# Designing a minibinder for a DUF1878 protein

Target, a DUF1878 domain-containing protein from Oscillospiraceae: MKRTFDTLEERLDYIEFRETLLYAKSPVDRVLFENELTEPEYKAIMDVMEDCRQKLANGENISNTSFEQAVYAVIPDDRHDYHMCEALAEAFAEEQRWEEVFPALYGDMAKYGG

Starting binder, 72 residues: MTMTIPELKERIRSLWAELQRLEDIYGVEGRRARRAGLQTEAEAAEAKAEGAVLKAEIEFLRFQLKQAEAAQ

The predicted pose of the binder on its target:
């Protein structure tokens, strides 16, 4: 489904963000681009990553289910995809951003058919 | 001098923290501030240029980190 925006300015902000993602070519940029995420959604997802980091630092449990629900809470319903959530966490780790979160959420999981 | 794996990781983390601060200046929130007259185009251009330099350094350090980890 094509992304829609309430204003032309939001659409232009989104298009400009996609240009920067294509230029940079980082693992995180690729996941954001391929999943049609916006810059405000990217910033909200970074807050989810920081919350996970703080919980880990405090010795609190985190789970992939709770992480995925937190990401879903900040994006539209039609973008909810647990494969995307895993890919986001993995891409952040590849870039050395919140790198301890991915193994804590997904590091011991057996692979499931996809 | 060659940085250790922990030193590389800490340097990369520090650069990402600074880059995220710069992104607040030149990204969508900064654009809204510019439309409201609260930030100049020159401030945004300077932050974006600085961000590009930091991104290049981060990618260089990530390459060094991968080399160091592969050597273990």
């Amino acid at each position: 489904m094509k992304r829609t925006f309430d204003t032309l300015e939001e659409r232009l902000d989104y298009i400009e963000f996609r240009e920067t993602l294509l230029y940079a070519k980082s693992p995180v940029d690729r996941v954001l681009f391929e999943n049609e995420l916006t810059e405000p959604e990217y910033k909200a997802i970074m807050d989810v990553m920081e919350d996970c980091r703080q919980k880990l630092a405090n010795g609190e449990n985190i789970s992939n289910t709770s992480f995925e629900q937190a990401v879903y809470a900040v994006i539209p319903d039609d973008r909810h995809d647990y494969h995307m959530c895993e890919a986001l966490a993995e891409a952040f780790a590849e870039e050395q951003r919140w790198e301890e979160v991915f193994p804590a959420l997904y590091g011991d999981m057996a692979k499931y058919g996809g | 001098m060659t940085m250790t794996i922990p030193e590389l990781k800490e340097r990369i983390r520090s650069l990402w923290a600074e880059l995220q601060r710069l992104e607040d200046i030149y990204g969508v929130e900064g654009r809204r501030a510019r439309r409201a007259g609260l930030q100049t185009e020159a401030e945004a251009a300077e932050a974006k240029a600085e961000g590009a330099v930091l991104k290049a350094e981060i990618e260089f350090l990530r390459f060094q980190l991968k080399q160091a980890e592969a050597a273990q």

The site includes an acidic patch (Glu9, Asp13, Glu16, Glu39), a helical stretch around Lys43 and Met46, and a helix end and loop running from Glu94 to Arg97. All structures and binding outcomes here are computed, not measured. Each candidate makes one replacement in the working design, the best binder so far.

## Arg62Ile

Binder Arg62, in helix 3, hydrogen-bonds to the backbone of target Glu94 and rests against Glu95. What does isoleucine do here?

Prediction: The modelled interaction gets much weaker, with no reliable placement of the binder. Isoleucine's side chain cannot donate that hydrogen bond, which probably matters.

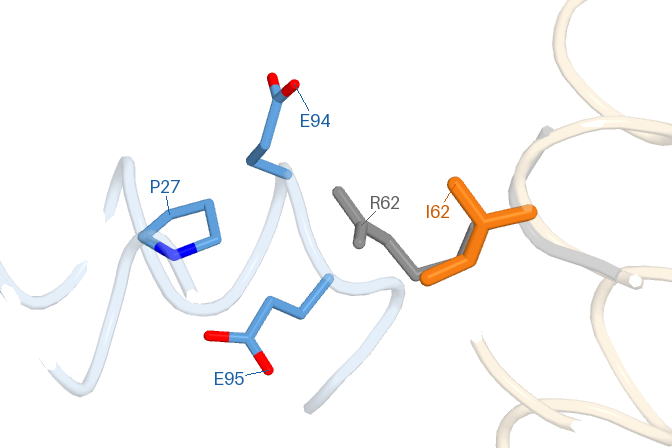
Arg62Ile overlaid on the earlier pose near target Glu94 and Glu95, with the old side chain gray, the new one orange and target residues blue. Throughout, dashed lines are the polar contacts of just the one model drawn; only those that persist from model to model count as bonds in the text.

## Val28Glu

Binder Val28, in helix 2, lies against target Asp13, Glu39 and Pro40, and its backbone hydrogen-bonds to Glu39. How does glutamate fare?

Prediction: Predicted binding is essentially unchanged, and valine stays. Glutamate keeps the backbone bond and the packing on Asp13 and Pro40, perhaps enough to withstand the like charges of Asp13 and Glu39.

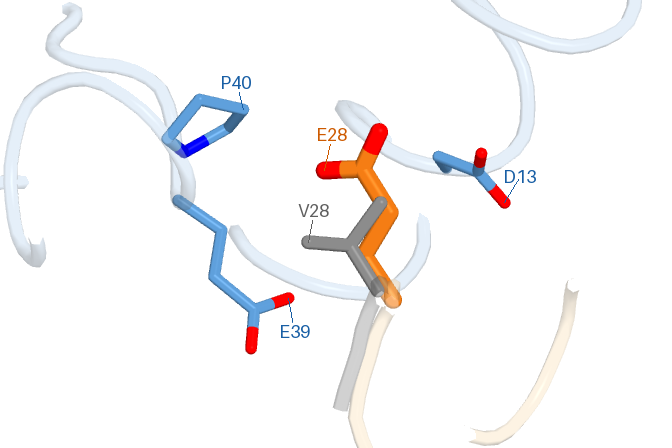
Val28Glu beside target Asp13, Glu39 and Pro40.

## Arg62Phe

What if phenylalanine takes Arg62's place against target Glu94 and Glu95?

Prediction: This candidate is a far poorer predicted binder, and its position is uncertain. A larger hydrophobic surface apparently cannot substitute for arginine's polar tip.

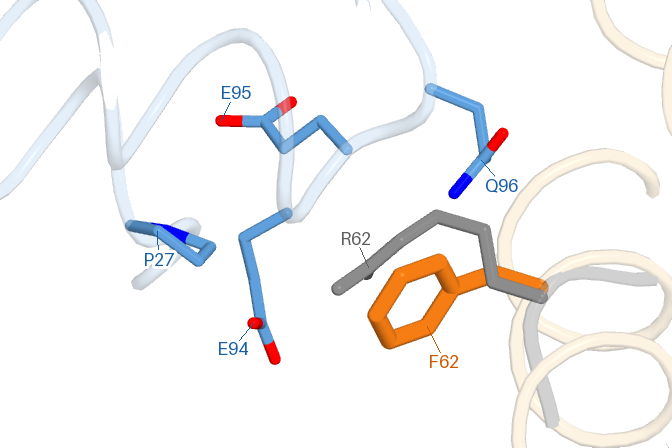
Arg62Phe overlaid on the earlier pose near target Glu94, Glu95 and Gln96.

## Arg62Tyr

Tyrosine has a ring and a hydroxyl. What happens when it replaces the arginine bonded to target Glu94?

Prediction: Predicted binding is greatly reduced, again without a dependable pose. Together, these replacements suggest that the acidic helix end favors arginine's charge and flexible reach.

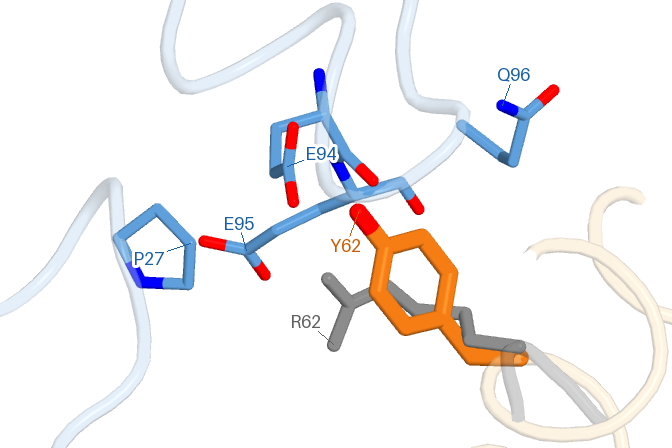
Arg62Tyr overlaid on the earlier pose near target Glu94, Glu95 and Gln96.

## Lys9Tyr

Binder Lys9, in helix 1, only grazes target Gln96. What follows from making it tyrosine?

Prediction: By the model, the candidate is less likely to bind, and it finds no convincing pose. So faint an original contact does not explain the loss.

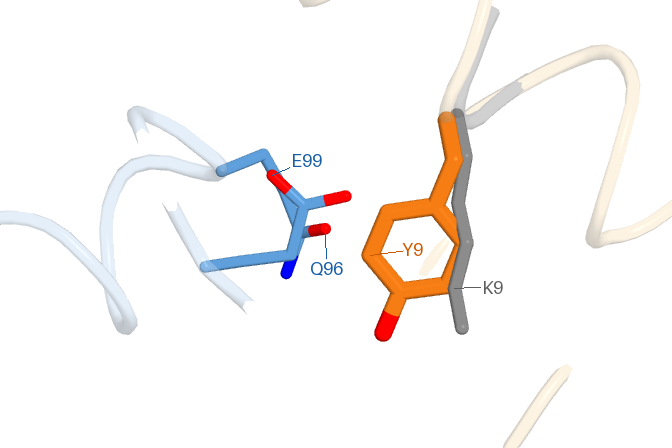
Lys9Tyr overlaid on the earlier pose near target Gln96 and Glu99.

## Glu23Lys

Binder Glu23, in helix 1, brushes target Tyr42 and Lys43. What does reversing its charge do?

Prediction: The modelled interaction gets much weaker, and the binder cannot be placed with confidence. Repulsion from Lys43 is possible, though the light contacts leave the cause open.

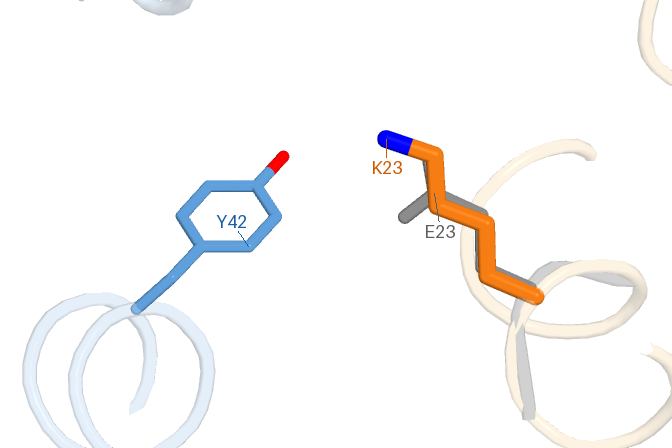
Glu23Lys overlaid on the earlier pose near target Tyr42.

## Glu29Asp

Binder Glu29, in helix 2, makes only glancing contact with target Lys43. How does the shorter aspartate compare?

Prediction: Predicted binding is improved, and this candidate becomes the working design. Asp29 forms a salt bridge with Lys43, probably because the shorter chain holds the same charge in a better position.

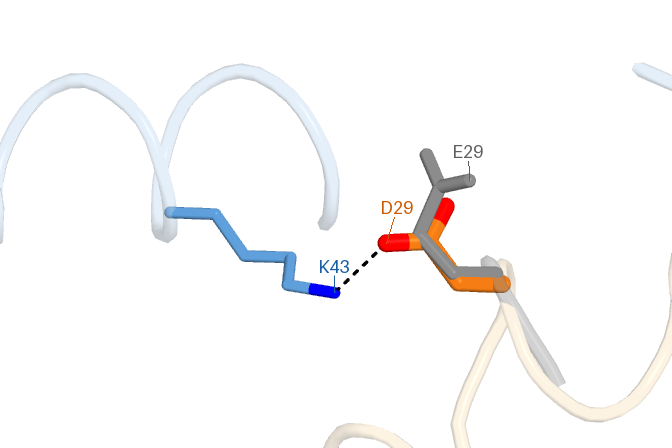
Glu29Asp beside target Lys43.

## Glu18Arg

Binder Glu18, in helix 1, has no lasting contact with the target. What is the effect of arginine here?

Prediction: The candidate is much less likely to bind, by the model, and no trustworthy pose emerges. Interface contacts cannot account for this; the reversal may upset the binder's own charge balance.

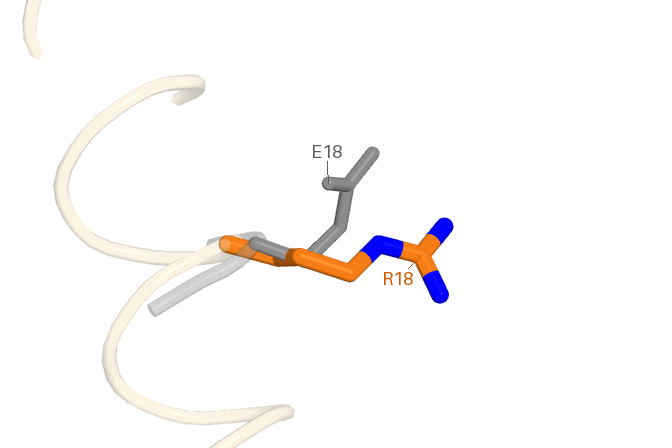
Glu18Arg overlaid on the earlier pose, with no target residue near enough to draw.

## Trp16Asp

Binder Trp16, in helix 1, rests on target Arg97 and hydrogen-bonds to the backbone of Glu95. How does aspartate do beside that arginine?

Prediction: It makes a far poorer predicted binder, with no well-defined pose. Aspartate could in principle pair with Arg97, but the loop seems to need tryptophan's broad ring and hydrogen-bond donor.

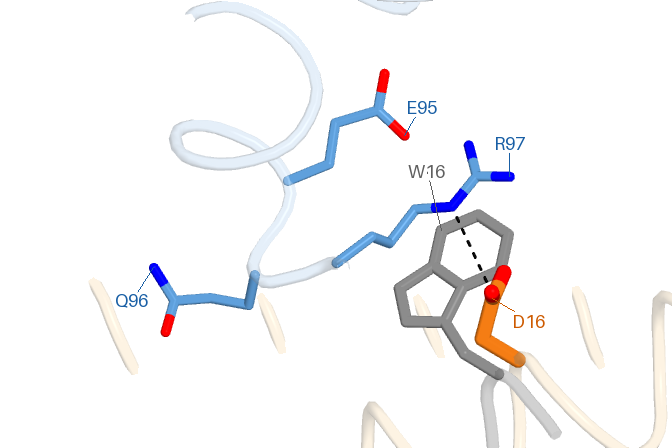
Trp16Asp beside target Glu95, Gln96 and Arg97.

## Arg35Trp

Binder Arg35, in helix 2, lies against target Glu9 and forms salt bridges with Glu9 and Asp13. What happens with tryptophan?

Prediction: Predicted binding is sharply reduced, and the docking becomes uncertain. A neutral ring presumably cannot replace charge pairing at this acidic patch.

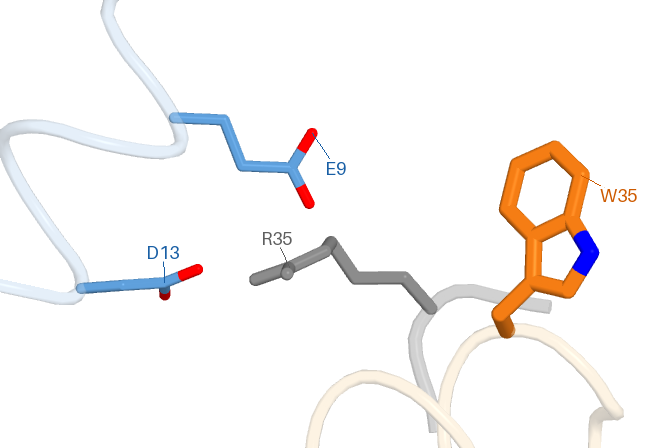
Arg35Trp overlaid on the earlier pose near target Glu9 and Asp13.

## Gln20Arg

Binder Gln20, in helix 1, sits against target Met46. What does arginine change?

Prediction: The candidate is predicted to bind much more tightly and becomes the working design, with Asp29 retained. Arg20 keeps the Met46 contact, hydrogen-bonds to the backbone of Lys43 and forms a salt bridge with Asp47. Elsewhere, target Gln96 gains a backbone hydrogen bond from Trp16 and packing from Arg62. Arginine probably suits this spot because its long stem covers the methionine while its charged tip reaches the acid.

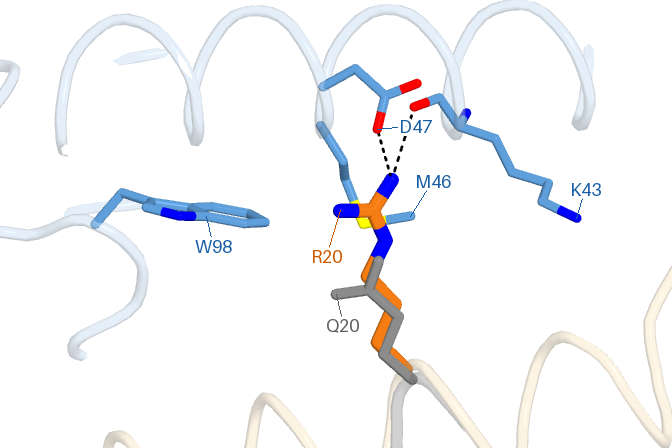
Gln20Arg among target Lys43, Met46, Asp47 and Trp98.

## Arg35Gly

Glycine removes the side chain that pairs binder Arg35 with target Glu9 and Asp13. How does the complex respond?

Prediction: The modelled interaction gets far weaker. Gly35 makes no stable contact, and the interface shifts: Val28 trades target Asp13 for Phe17, and Asp29 loses its bridge to Lys43. New backbone-mediated hydrogen bonds, from Glu23 to target Lys43 and from Arg31 to target Asp13, do not compensate. As with tryptophan, the missing charge is the likely cause, and glycine may also loosen the helix.

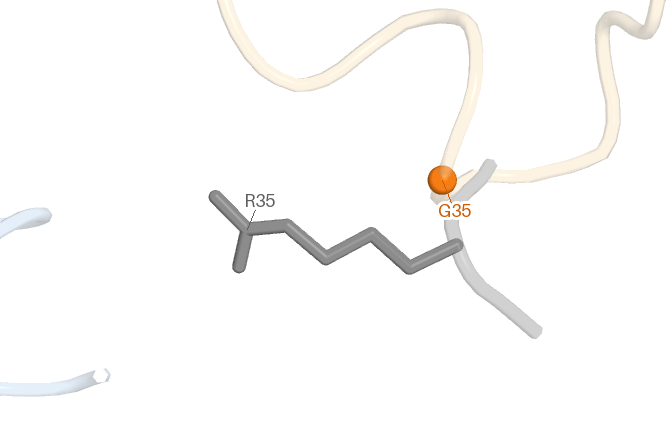
Arg35Gly with the earlier binder overlaid on the new pose and no target residue near enough to draw.

## Asp24Val

Binder Asp24, in helix 1, forms a salt bridge with target Lys43. How does valine compare?

Prediction: This candidate is predicted to bind more weakly. Val24 scarcely reaches Lys43, suggesting that the lysine benefits from this acid even with Asp29 present.

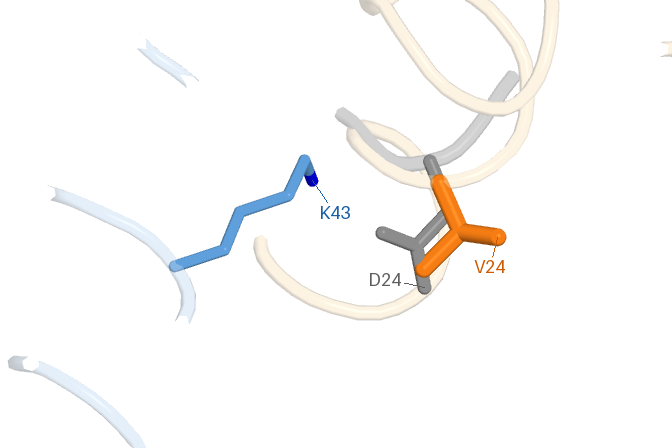
Asp24Val beside target Lys43.

## Asp29Asn

Binder Asp29 also pairs with target Lys43. What does asparagine, similar in shape but neutral, do?

Prediction: Predicted binding is reduced. Asn29 only skims Lys43, and Trp16 loses its bond to the target's Gln96 backbone. Since glutamate also falls short of aspartate, both charge and length appear to count.

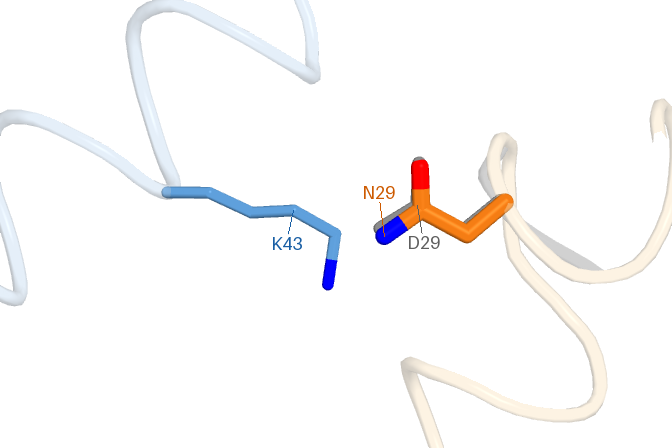
Asp29Asn beside target Lys43.

## Arg20Met

Binder Arg20 engages target Lys43, Met46 and Asp47. How does methionine, also long and flexible, fare?

Prediction: It is a much poorer predicted binder. Met20 still lies against Met46, but the bonds to Lys43 and Asp47 disappear, as do the Gln96 contacts of Trp16 and Arg62. Packing alone seems insufficient, as it does with glutamine.

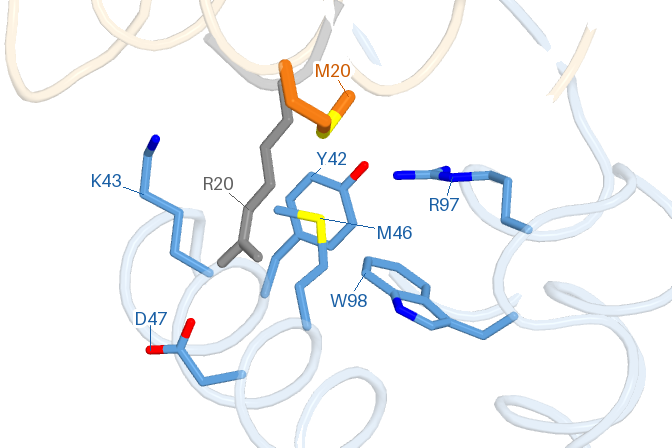
Arg20Met among target Lys43, Met46, Asp47 and Arg97.

## Arg20Asp

What happens when aspartate replaces the arginine that rests on target Met46 and bonds to Lys43 and Asp47?

Prediction: By the model, binding is far less likely. Asp20 hardly meets target Met46 or Arg97, and Trp16 loses its Gln96 bond, although Arg31 gains packing on target Asp13. Aspartate is probably too short, and it carries the same charge as Asp47.

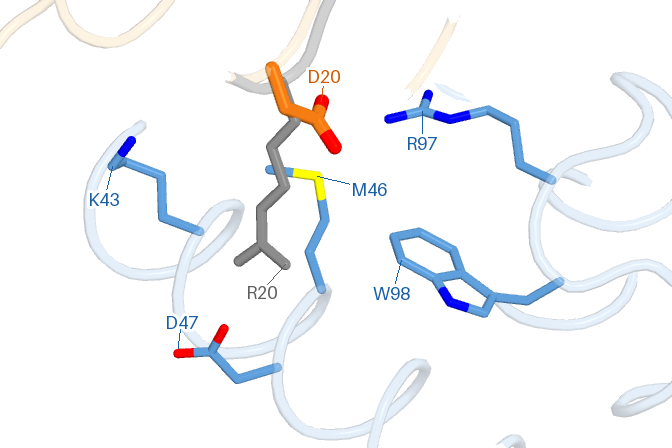
Arg20Asp among target Lys43, Met46, Asp47 and Arg97.

## What the target wants

The best design carries Glu29Asp and Gln20Arg: MTMTIPELKERIRSLWAELRRLEDIYGVDGRRARRAGLQTEAEAAEAKAEGAVLKAEIEFLRFQLKQAEAAQ

It is predicted to bind much more tightly than the starting binder, with a confidently modelled interface.

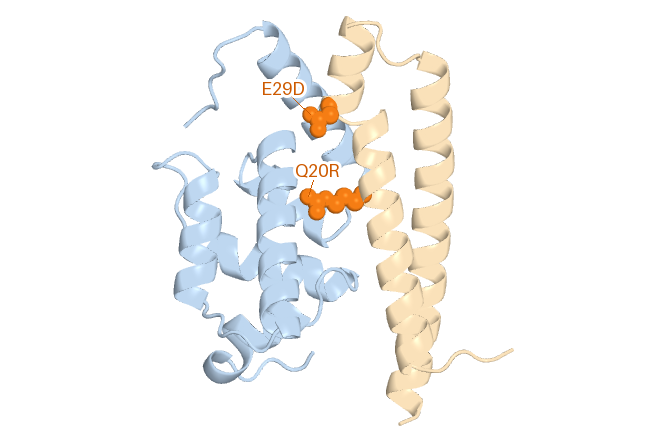
The final complex, with the target pale blue, the binder pale orange and the side chains of Gln20Arg and Glu29Asp as orange spheres.

The predictions favor charges matched to each part of the site. Binder position 20 does best with arginine, spanning target Met46 and Asp47, while aspartates at 24 and 29 pair with target Lys43. The acidic patch favors arginine at 35, joined in the final model by binder Arg31 and Arg32, neither tested by replacement. Along target Glu94 to Arg97, the predictions favor tryptophan at 16 and arginine at 62, both of which hydrogen-bond to the backbone. Position 28 accepts valine or glutamate.

The models argue against neutralizing these salt bridges, shrinking Trp16, or putting hydrophobic or aromatic residues at 62. They also disfavor tyrosine at 9 and charge reversals at 18 and 23, so a residue with little target contact is not necessarily free to change.